# Reading an Antibody Interface on a Chromo Shadow Domain

Target, a chromo shadow domain-containing protein from the fungus *Favolaschia claudopus*: MSQFRDQPSWEPYVREIDAVEKNANGQLFVHLTWHTGDHERVDSATAHSKFPNLLLKYYEGNLRFRDS

Starting antibody Fv, VH then VL: VH: QVQLVQSGAEVRKPGASTKVSCKASGYTFTSFGIHWVRQAPGQGLEWMGIIYPRKGDATYAQKLQGRVTMTRDTSTSTVYMELSSLRSEDTAVYYCARYLSVSGVPMLVIGYWGQGTLVTVSS VL: QSVLTQPSSVSGTPGQRVTISCSGSSSNIGRFGANWYQQLPGTAPKLLIYGNSNRPSGVPDRFSGSKSGTSASLAISGLQSEDEADYYCAAFDSSDASTVFGGGTKLTVL

Co-folded model of the target and the binder:
Amino acid sequence: MSQFRDQPSWEPYVREIDAVEKNANGQLFVHLTWHTGDHERVDSATAHSKFPNLLLKYYEGNLRFRDS
Amino acid sequence: QVQLVQSGAEVRKPGASTKVSCKASGYTFTSFGIHWVRQAPGQGLEWMGIIYPRKGDATYAQKLQGRVTMTRDTSTSTVYMELSSLRSEDTAVYYCARYLSVSGVPMLVIGYWGQGTLVTVSS
Amino acid sequence: QSVLTQPSSVSGTPGQRVTISCSGSSSNIGRFGANWYQQLPGTAPKLLIYGNSNRPSGVPDRFSGSKSGTSASLAISGLQSEDEADYYCAAFDSSDASTVFGGGTKLTVL
Repeated sequence: MSQFRDQPSWEPYVREIDAVEKNANGQLFVHLTWHTGDHERVDSATAHSKFPNLLLKYYEGNLRFRDS
Repeated sequence: QVQLVQSGAEVRKPGASTKVSCKASGYTFTSFGIHWVRQAPGQGLEWMGIIYPRKGDATYAQKLQGRVTMTRDTSTSTVYMELSSLRSEDTAVYYCARYLSVSGVPMLVIGYWGQGTLVTVSS
Repeated sequence: QSVLTQPSSVSGTPGQRVTISCSGSSSNIGRFGANWYQQLPGTAPKLLIYGNSNRPSGVPDRFSGSKSGTSASLAISGLQSEDEADYYCAAFDSSDASTVFGGGTKLTVL
């Protein structure tokens, strides 16, 4: 667990979101790199709570539109 | 016992390039970015950029963009800073440095410094 | 021009208390706090204060730091001749995801 865990917002400390992973059960996990250079994998609920604006920007930048 | 050990002093001519190495030990190399900071004689500290060893990407100071390249070799736990198109004003001591890590304290603070590498640019 | 503003020099006599100011902005000191480095001639900078007021092991308690808004202050009490050095404030800056430094303050012990 990083030194930033207990901060109410992680937004100032997260350098980037590297990927969003979906497991076999359909659960989403977010991979991030801290400004320190360390990596962390967190569940979607944590990401929504701790860095929602960064997460929103990430999803917006990765939108793909599908035809049926 | 984090250690950052740098390569030796260099003398270069204007227009040439210099490449300074920094070998890290005492921690997990891929878990921390390495900063480069320089200091011209009699002048203050100037941040040059940071390399992130896990993916090898870097962020450079805007004034040095286009002249500086930072790379790493994970097999030797070593980072490199290369500065091209050297000018006399690039004469400086070049430091590699790493953030301090204190459990439970949310900080982005340089706490470990290499010994410095003097690069002299003279005609 | 340095991003953080420090006086170029300060002076004091042995036993006195001196302070060194550091002025920043909301994108650096205001959000992330400040840290301070001592640099003796011919040596690498040494961390004196981190997180505004914390001293690393081995730093005497006569060195203290504080923050007010977007500014920070280093205080040295019981001034000694060996305190003659250059002092730099620094902070993380969110605008460029970088570390910013003050221009440095030369402390002279008279």

Numbering runs sequentially along each chain. The structures here were computed, and so was every verdict on binding, which rests on a modelled interface and not on a measurement.

The site on the target combined an N-terminal stretch (S2, Q3, F4, D6, Q7), a short helical patch (P12, Y13), a charged strand (R15, E16, D18) and a segment from T33 to H39. In the starting model, VH CDR2 faced the charged strand, with R54 and K55 opposite the acids and D57 opposite R15. VH CDR1 met T36 and D38 through its backbone. VH CDR3 lay along the N-terminal stretch, and VL added aromatic contacts at P12, Y13 and H35.

## The VH CDR3 tip and the target's N-terminus

The first mutant carried G104Y in VH CDR3. G104 had only grazed the target's Q3. The way I see it, G104Y is a predicted gain for binding, and a plain one, so it entered the parent sequence. Y104 lay lightly against M1, S2, Q3 and D6. The larger side chain probably helped by giving a bare position some surface, though these contacts were slight.

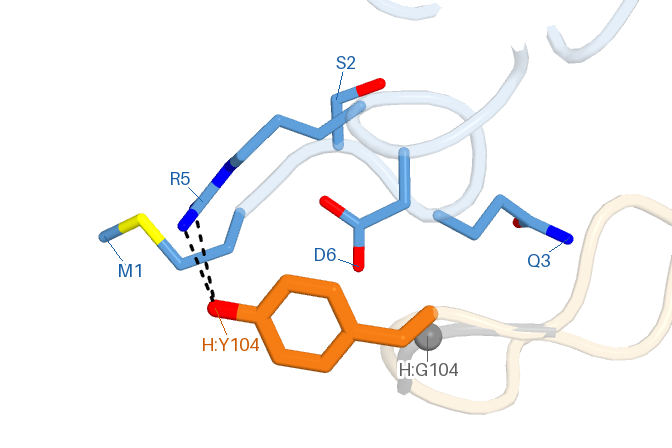
Close-up of VH G104Y (old side chain gray, new one orange) with target residues M1, S2, Q3, R5 and D6 in blue. Dashes in these pictures mark polar contacts in a single prediction; the text counts only contacts that most of the models share.

## VH CDR2 against the charged strand

The next mutant paired two VH substitutions, D57H and L108G. D57 had formed a salt bridge with the target's R15, while sitting close to the like-charged E16; L108 had packed on Y13 and H35. The likely effect of D57H with L108G is that predicted binding gets much weaker, and the parent sequence stayed. The model gave no reliable placement, so no new contacts can be read. Losing the negative charge opposite R15 may have contributed, but the pair cannot be separated.

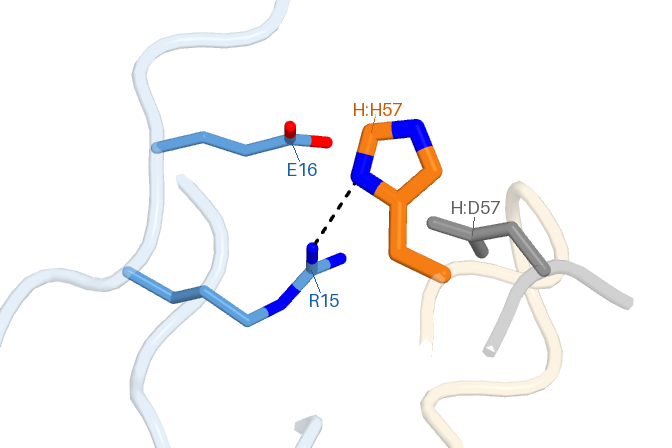
Close-up of VH D57H with target residues R15 and E16.

Y52G in VH came alone. Y52 had packed on the target's R15 and G37. Due to Y52G, the modelled interaction is badly undermined, and the parent sequence was kept. Again the pose was unreliable. Glycine has no side chain to replace the aromatic ring, which is the probable reason.

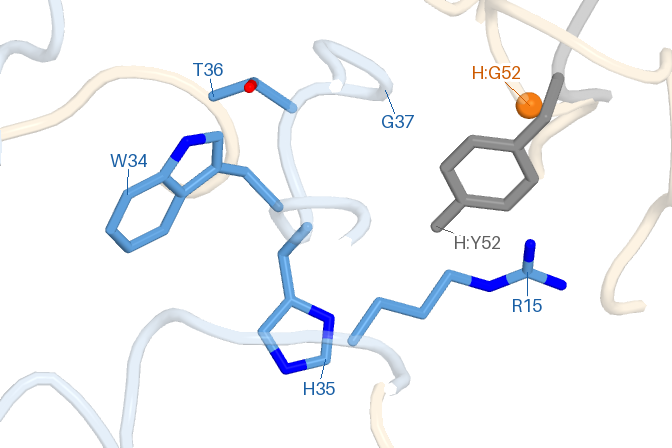
Close-up of VH Y52G, laid onto the earlier design's pose, with target residues R15, W34, H35, T36 and G37.

## VH CDR1 and CDR3, side by side

The next mutant joined S31G in VH CDR1 to V105L in VH CDR3. S31 had made a backbone-to-backbone hydrogen bond with the target's D38, and V105 had used its backbone to hydrogen-bond Q3. The way I see it, S31G with V105L is a large predicted loss for binding; neither was carried forward. With no dependable pose, the contacts cannot say which substitution mattered, or why.

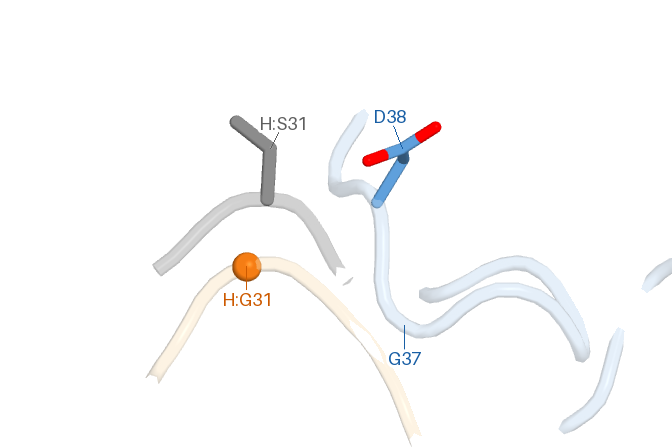
Close-up of VH S31G with target residues G37 and D38.

G33A and M107L, both in VH, were then made together. G33 had shared a backbone-to-backbone hydrogen bond with the target's T36, and the backbone of M107 had hydrogen-bonded Q3. The likely effect of G33A with M107L is that predicted binding gets plainly stronger, and both joined the parent sequence. Both backbone bonds survived. Y52 now also packed on H35, while R54 lost its hydrogen bond to T33. These mixed changes do not clearly explain the gain or assign it to either substitution.

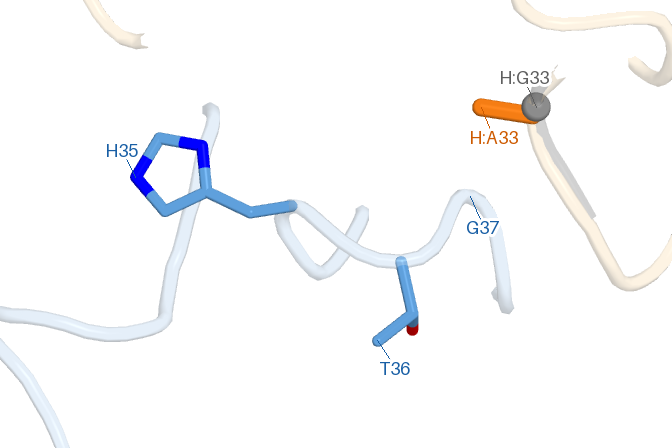
Close-up of VH G33A with target residues H35, T36 and G37.

Another VH pair followed, Y104N and V105A. Y104 had touched Q3 only lightly, and V105 had held Q3 through its backbone. Due to Y104N with V105A, the modelled interaction is plainly reinforced, and both were carried forward. N104 hydrogen-bonded the target's D6, A105 added a backbone-to-backbone bond with Q3, and R54 regained its bond to T33. A polar, uncharged side chain beside an acid is a plausible part of the reason, although the two substitutions were not tested apart.

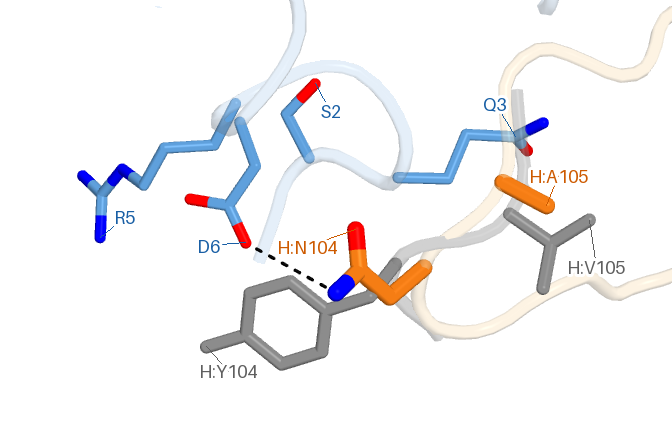
Close-up of VH V105A and Y104N with target residues S2, Q3, R5 and D6.

The next mutant changed two of these newer residues, with A33N and N104R in VH. A33 had kept the backbone bond to T36, and N104 the hydrogen bond to D6. The way I see it, A33N with N104R is a large predicted loss for binding, so the parent sequence stood. The placement was too uncertain to read. Asparagine is bulkier and more polar than alanine, which may have disturbed the tight approach to T36, but R104 could equally be to blame.

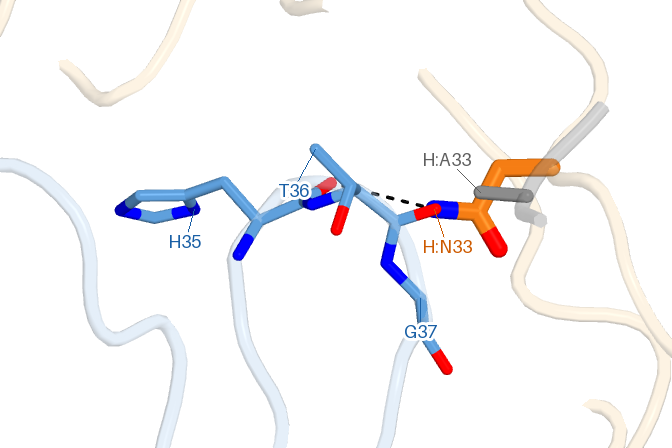
Close-up of VH A33N with target residues H35, T36 and G37.

F32E and L108I came next, both in VH. F32 had brushed T36 and G37, while L108 had packed on the target's F4 and H35. The likely effect of F32E with L108I is that predicted binding gets much weaker, and the parent sequence was unchanged. No trustworthy contacts emerged. Swapping an aromatic ring for a negative charge is the more drastic change chemically, so F32E is the likelier culprit, though this remains unproven.

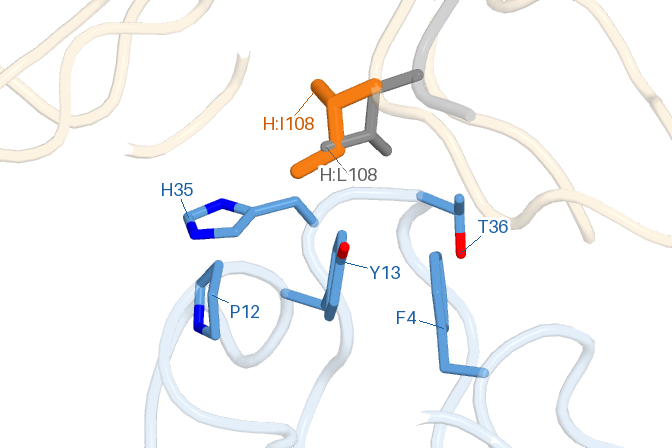
Close-up of VH L108I with target residues F4, P12, Y13, H35 and T36.

## D57 and its partner R15

D57L returned to VH CDR2, this time alone. D57 still bridged the target's R15, with E16 close by. Due to D57L, the modelled interaction is severely undermined, and the parent sequence was retained. The model could not settle the complex. Leucine is uncharged and cannot pair with R15. Removing the like charge near E16 evidently did not compensate.

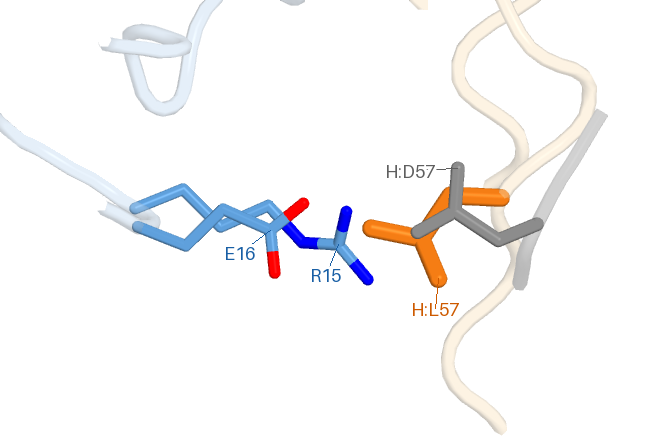
Close-up of VH D57L, laid onto the earlier design's pose, with target residues R15 and E16.

The same position was changed again, as D57G, together with V102P in VH CDR3. D57 had the contacts just described, and V102 had sat lightly near Q3. The way I see it, D57G with V102P is a large predicted loss for binding, and the parent sequence remained in place. The pose was again unreliable. Glycine also lacks the charge that R15 needs, which fits D57L, but V102P may have added harm of its own.

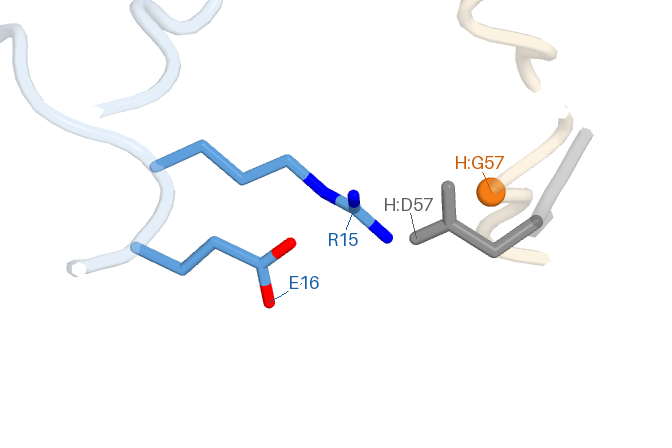
Close-up of VH D57G, laid onto the earlier design's pose, with target residues R15 and E16.

## Y99 and the T36 contact

The next mutant carried Y99M and V102I, both in VH CDR3. Y99 had packed on the target's T36; V102 had lain near Q3. The likely effect of Y99M with V102I is that predicted binding gets much weaker, so the parent sequence was kept. No new contacts could be trusted. Methionine is nonpolar but not aromatic, and losing the ring may matter.

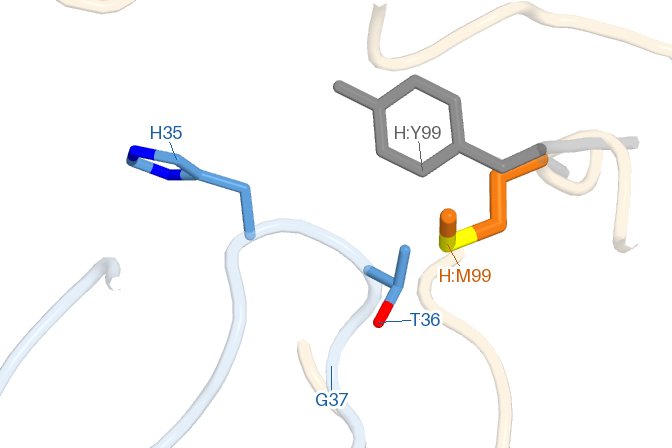
Close-up of VH Y99M, laid onto the earlier design's pose, with target residues H35, T36 and G37.

Y99 changed again as Y99L, joined by A33G, which restored the original glycine. Both old residues had met T36, Y99 by packing and A33 through its backbone. Due to A33G with Y99L, the modelled interaction is severely undermined, and neither was adopted. The model offered no firm pose. Leucine, like methionine, lacks an aromatic ring, but A33G clouds the comparison.

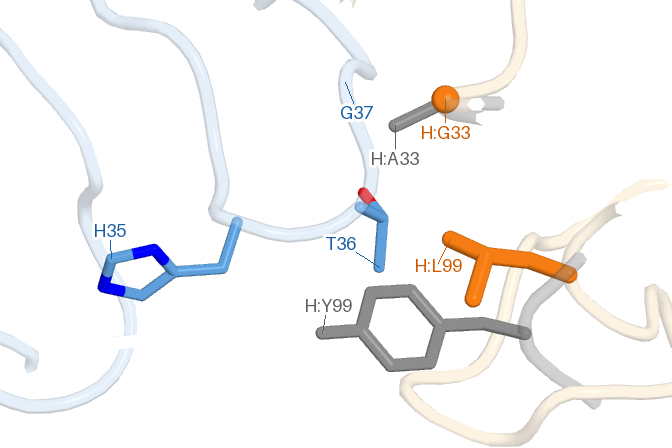
Close-up of VH A33G and Y99L with target residues H35, T36 and G37.

## Where VL meets H35

The next mutant spanned both chains, with L107A in VH and F92Y in VL. L107 had hydrogen-bonded Q3 through its backbone, and F92 had packed on the target's H35. The way I see it, L107A with F92Y is a large predicted loss for binding, and the parent sequence stayed. Yet A107 kept its bond, Y92 both packed on H35 and hydrogen-bonded it, and the VH Y52 side chain bonded the H35 backbone. Against that, T59 lost R15, N104 lost D6, and A105 lost its backbone-to-backbone bond with Q3. Those losses probably outweighed the gains.

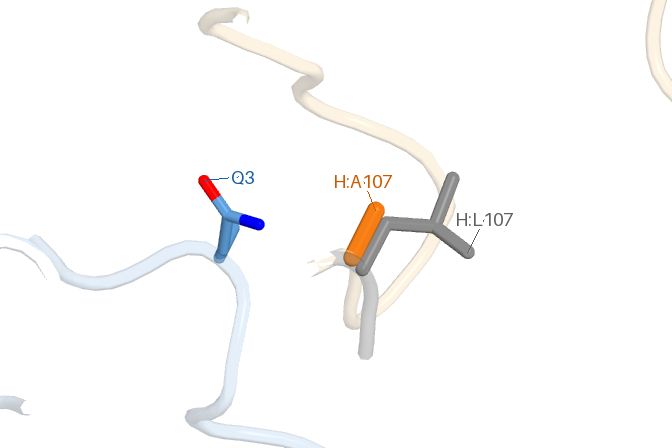
Close-up of VH L107A with target residue Q3.

A58E in VH and F92N in VL followed. A58 had barely reached R15, and F92 had packed on H35. The likely effect of A58E with F92N is that predicted binding gets much weaker; the parent sequence did not change. E58 formed no salt bridge with R15, N92 held no steady contact, and VL F32 stopped packing on Y13. Asparagine has no aromatic ring to lay against H35, a likely part of the loss.

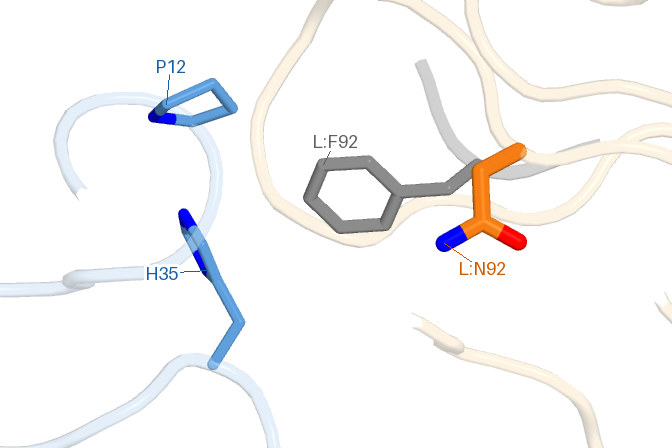
Close-up of VL F92N with target residues P12 and H35.

## Y52 and R54 in VH CDR2

S31N and Y52E, both in VH, were tried together. S31 had its backbone bond to D38, and Y52 now packed on the target's R15, T33 and G37. Due to S31N with Y52E, the modelled interaction is severely undermined, and the parent sequence held. The pose was not dependable. Glutamate could in principle attract R15, but it gives up the aromatic packing, a plausible cause that S31N leaves unproven.

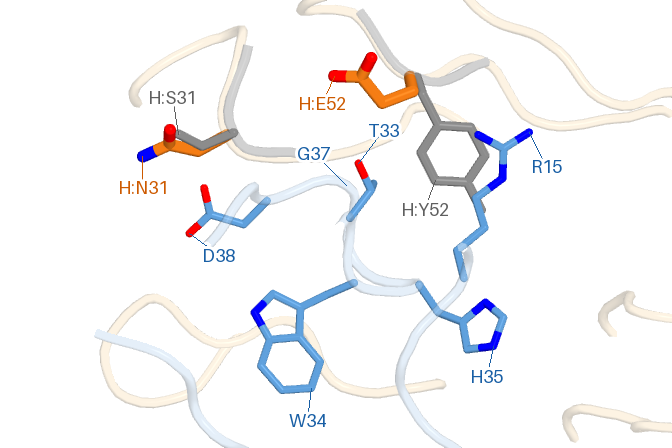
Close-up of VH Y52E and S31N, laid onto the earlier design's pose, with target residues R15, T33, W34, H35, G37 and D38.

Y52F then came alone, a change that removes just the hydroxyl group. Y52 had the same packing contacts as before. The way I see it, Y52F is a large predicted loss for binding, and tyrosine was retained. F52 still packed on R15 and G37 but no longer on T33. Elsewhere in VH, T59 lost R15, N104 lost D6, and A105 lost its backbone-to-backbone bond with Q3. The ring alone was apparently not enough, though the contacts do not show how the hydroxyl helped.

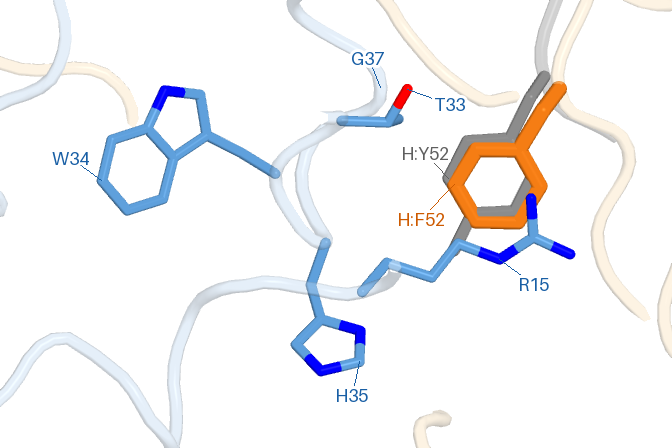
Close-up of VH Y52F with target residues R15, T33, W34, H35 and G37.

The next mutant combined R54K and S103V in VH. R54 had bridged the target's D18, hydrogen-bonded T33 and packed on H39; S103 had grazed S2 and Q3. The likely effect of R54K with S103V is that predicted binding gets plainly weaker, and the parent sequence was kept. K54 packed on H39 but lost D18 and T33, and V103 held no steady contact. Positive charge alone, it seems, did not preserve arginine's role.

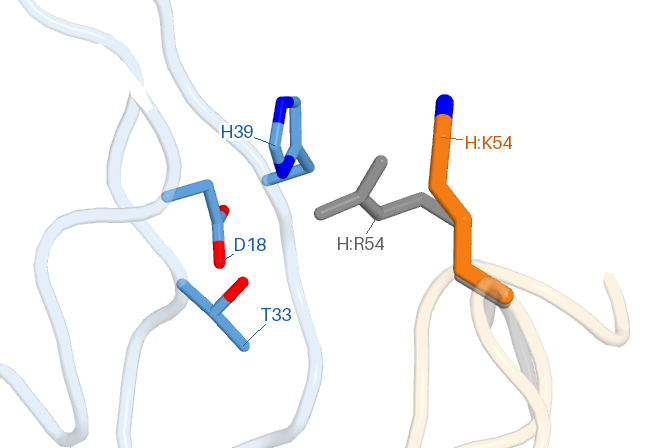
Close-up of VH R54K with target residues D18, T33 and H39.

R54T was paired with F32Y, again in VH. R54 had the three partners just listed, and F32 had skimmed T36 and G37. Due to F32Y with R54T, the modelled interaction is plainly undermined, and neither was carried forward. Y32 stayed near the same residues, while T54 only grazed G37. Threonine is short and uncharged, so it cannot replace the salt bridge to D18.

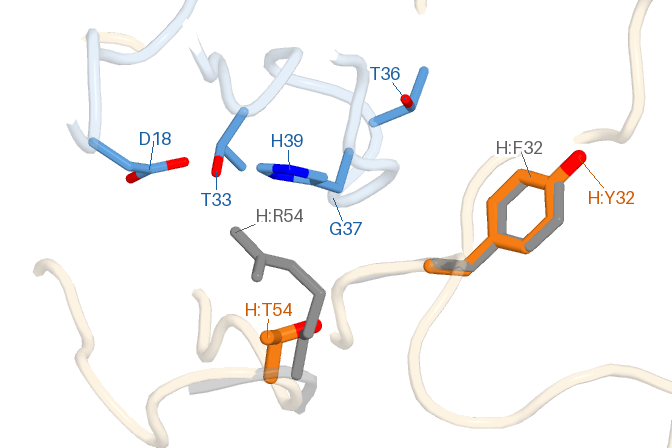
Close-up of VH R54T and F32Y with target residues D18, T33, T36, G37 and H39.

## What this target wants from a binder

The best design overall was therefore the parent sequence left by Y104N with V105A. It differs from the start by G33A, G104N, V105A and M107L in VH, and is predicted to bind far better.

Final antibody Fv, VH then VL: VH: QVQLVQSGAEVRKPGASTKVSCKASGYTFTSFAIHWVRQAPGQGLEWMGIIYPRKGDATYAQKLQGRVTMTRDTSTSTVYMELSSLRSEDTAVYYCARYLSVSNAPLLVIGYWGQGTLVTVSS VL: QSVLTQPSSVSGTPGQRVTISCSGSSSNIGRFGANWYQQLPGTAPKLLIYGNSNRPSGVPDRFSGSKSGTSASLAISGLQSEDEADYYCAAFDSSDASTVFGGGTKLTVL

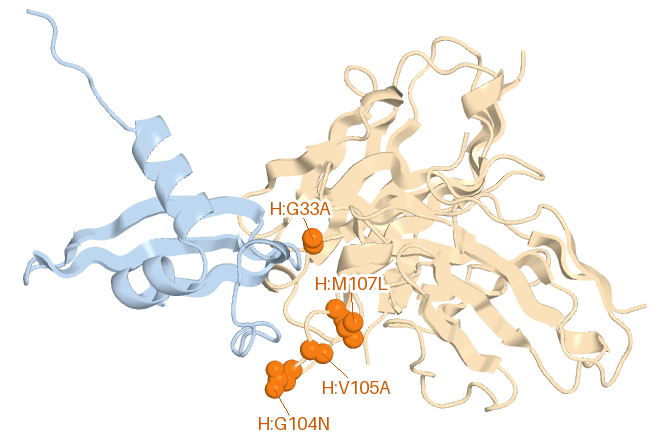
The whole final complex, target pale blue and binder pale orange, with the side chains that differ from the start as orange spheres.

The predictions favor a VH CDR2 that matches the target's charged strand. Position 57 wants a negative charge for R15: leucine alone failed in the model, and histidine and glycine did so in pairs. Position 54 favors arginine, for D18, T33 and H39; lysine and threonine both lost the D18 bridge, though each came with a partner. Position 52 wants tyrosine specifically, since glycine and phenylalanine each failed alone.

In VH CDR3, asparagine at 104 suits D6, and alanine at 105 accompanies closer backbone pairing with Q3. Leucine at 107 and alanine at 33 arrived together, so their separate value is unknown. At 33, small looks safer than bulky and polar. Aromatic residues at VH 99 and VL 92 appear useful against T36 and H35, with the doubt that comes from paired tests.

The things to avoid are losing the charge opposite R15, trimming Y52, and assuming that an added hydrogen bond pays for contacts lost elsewhere.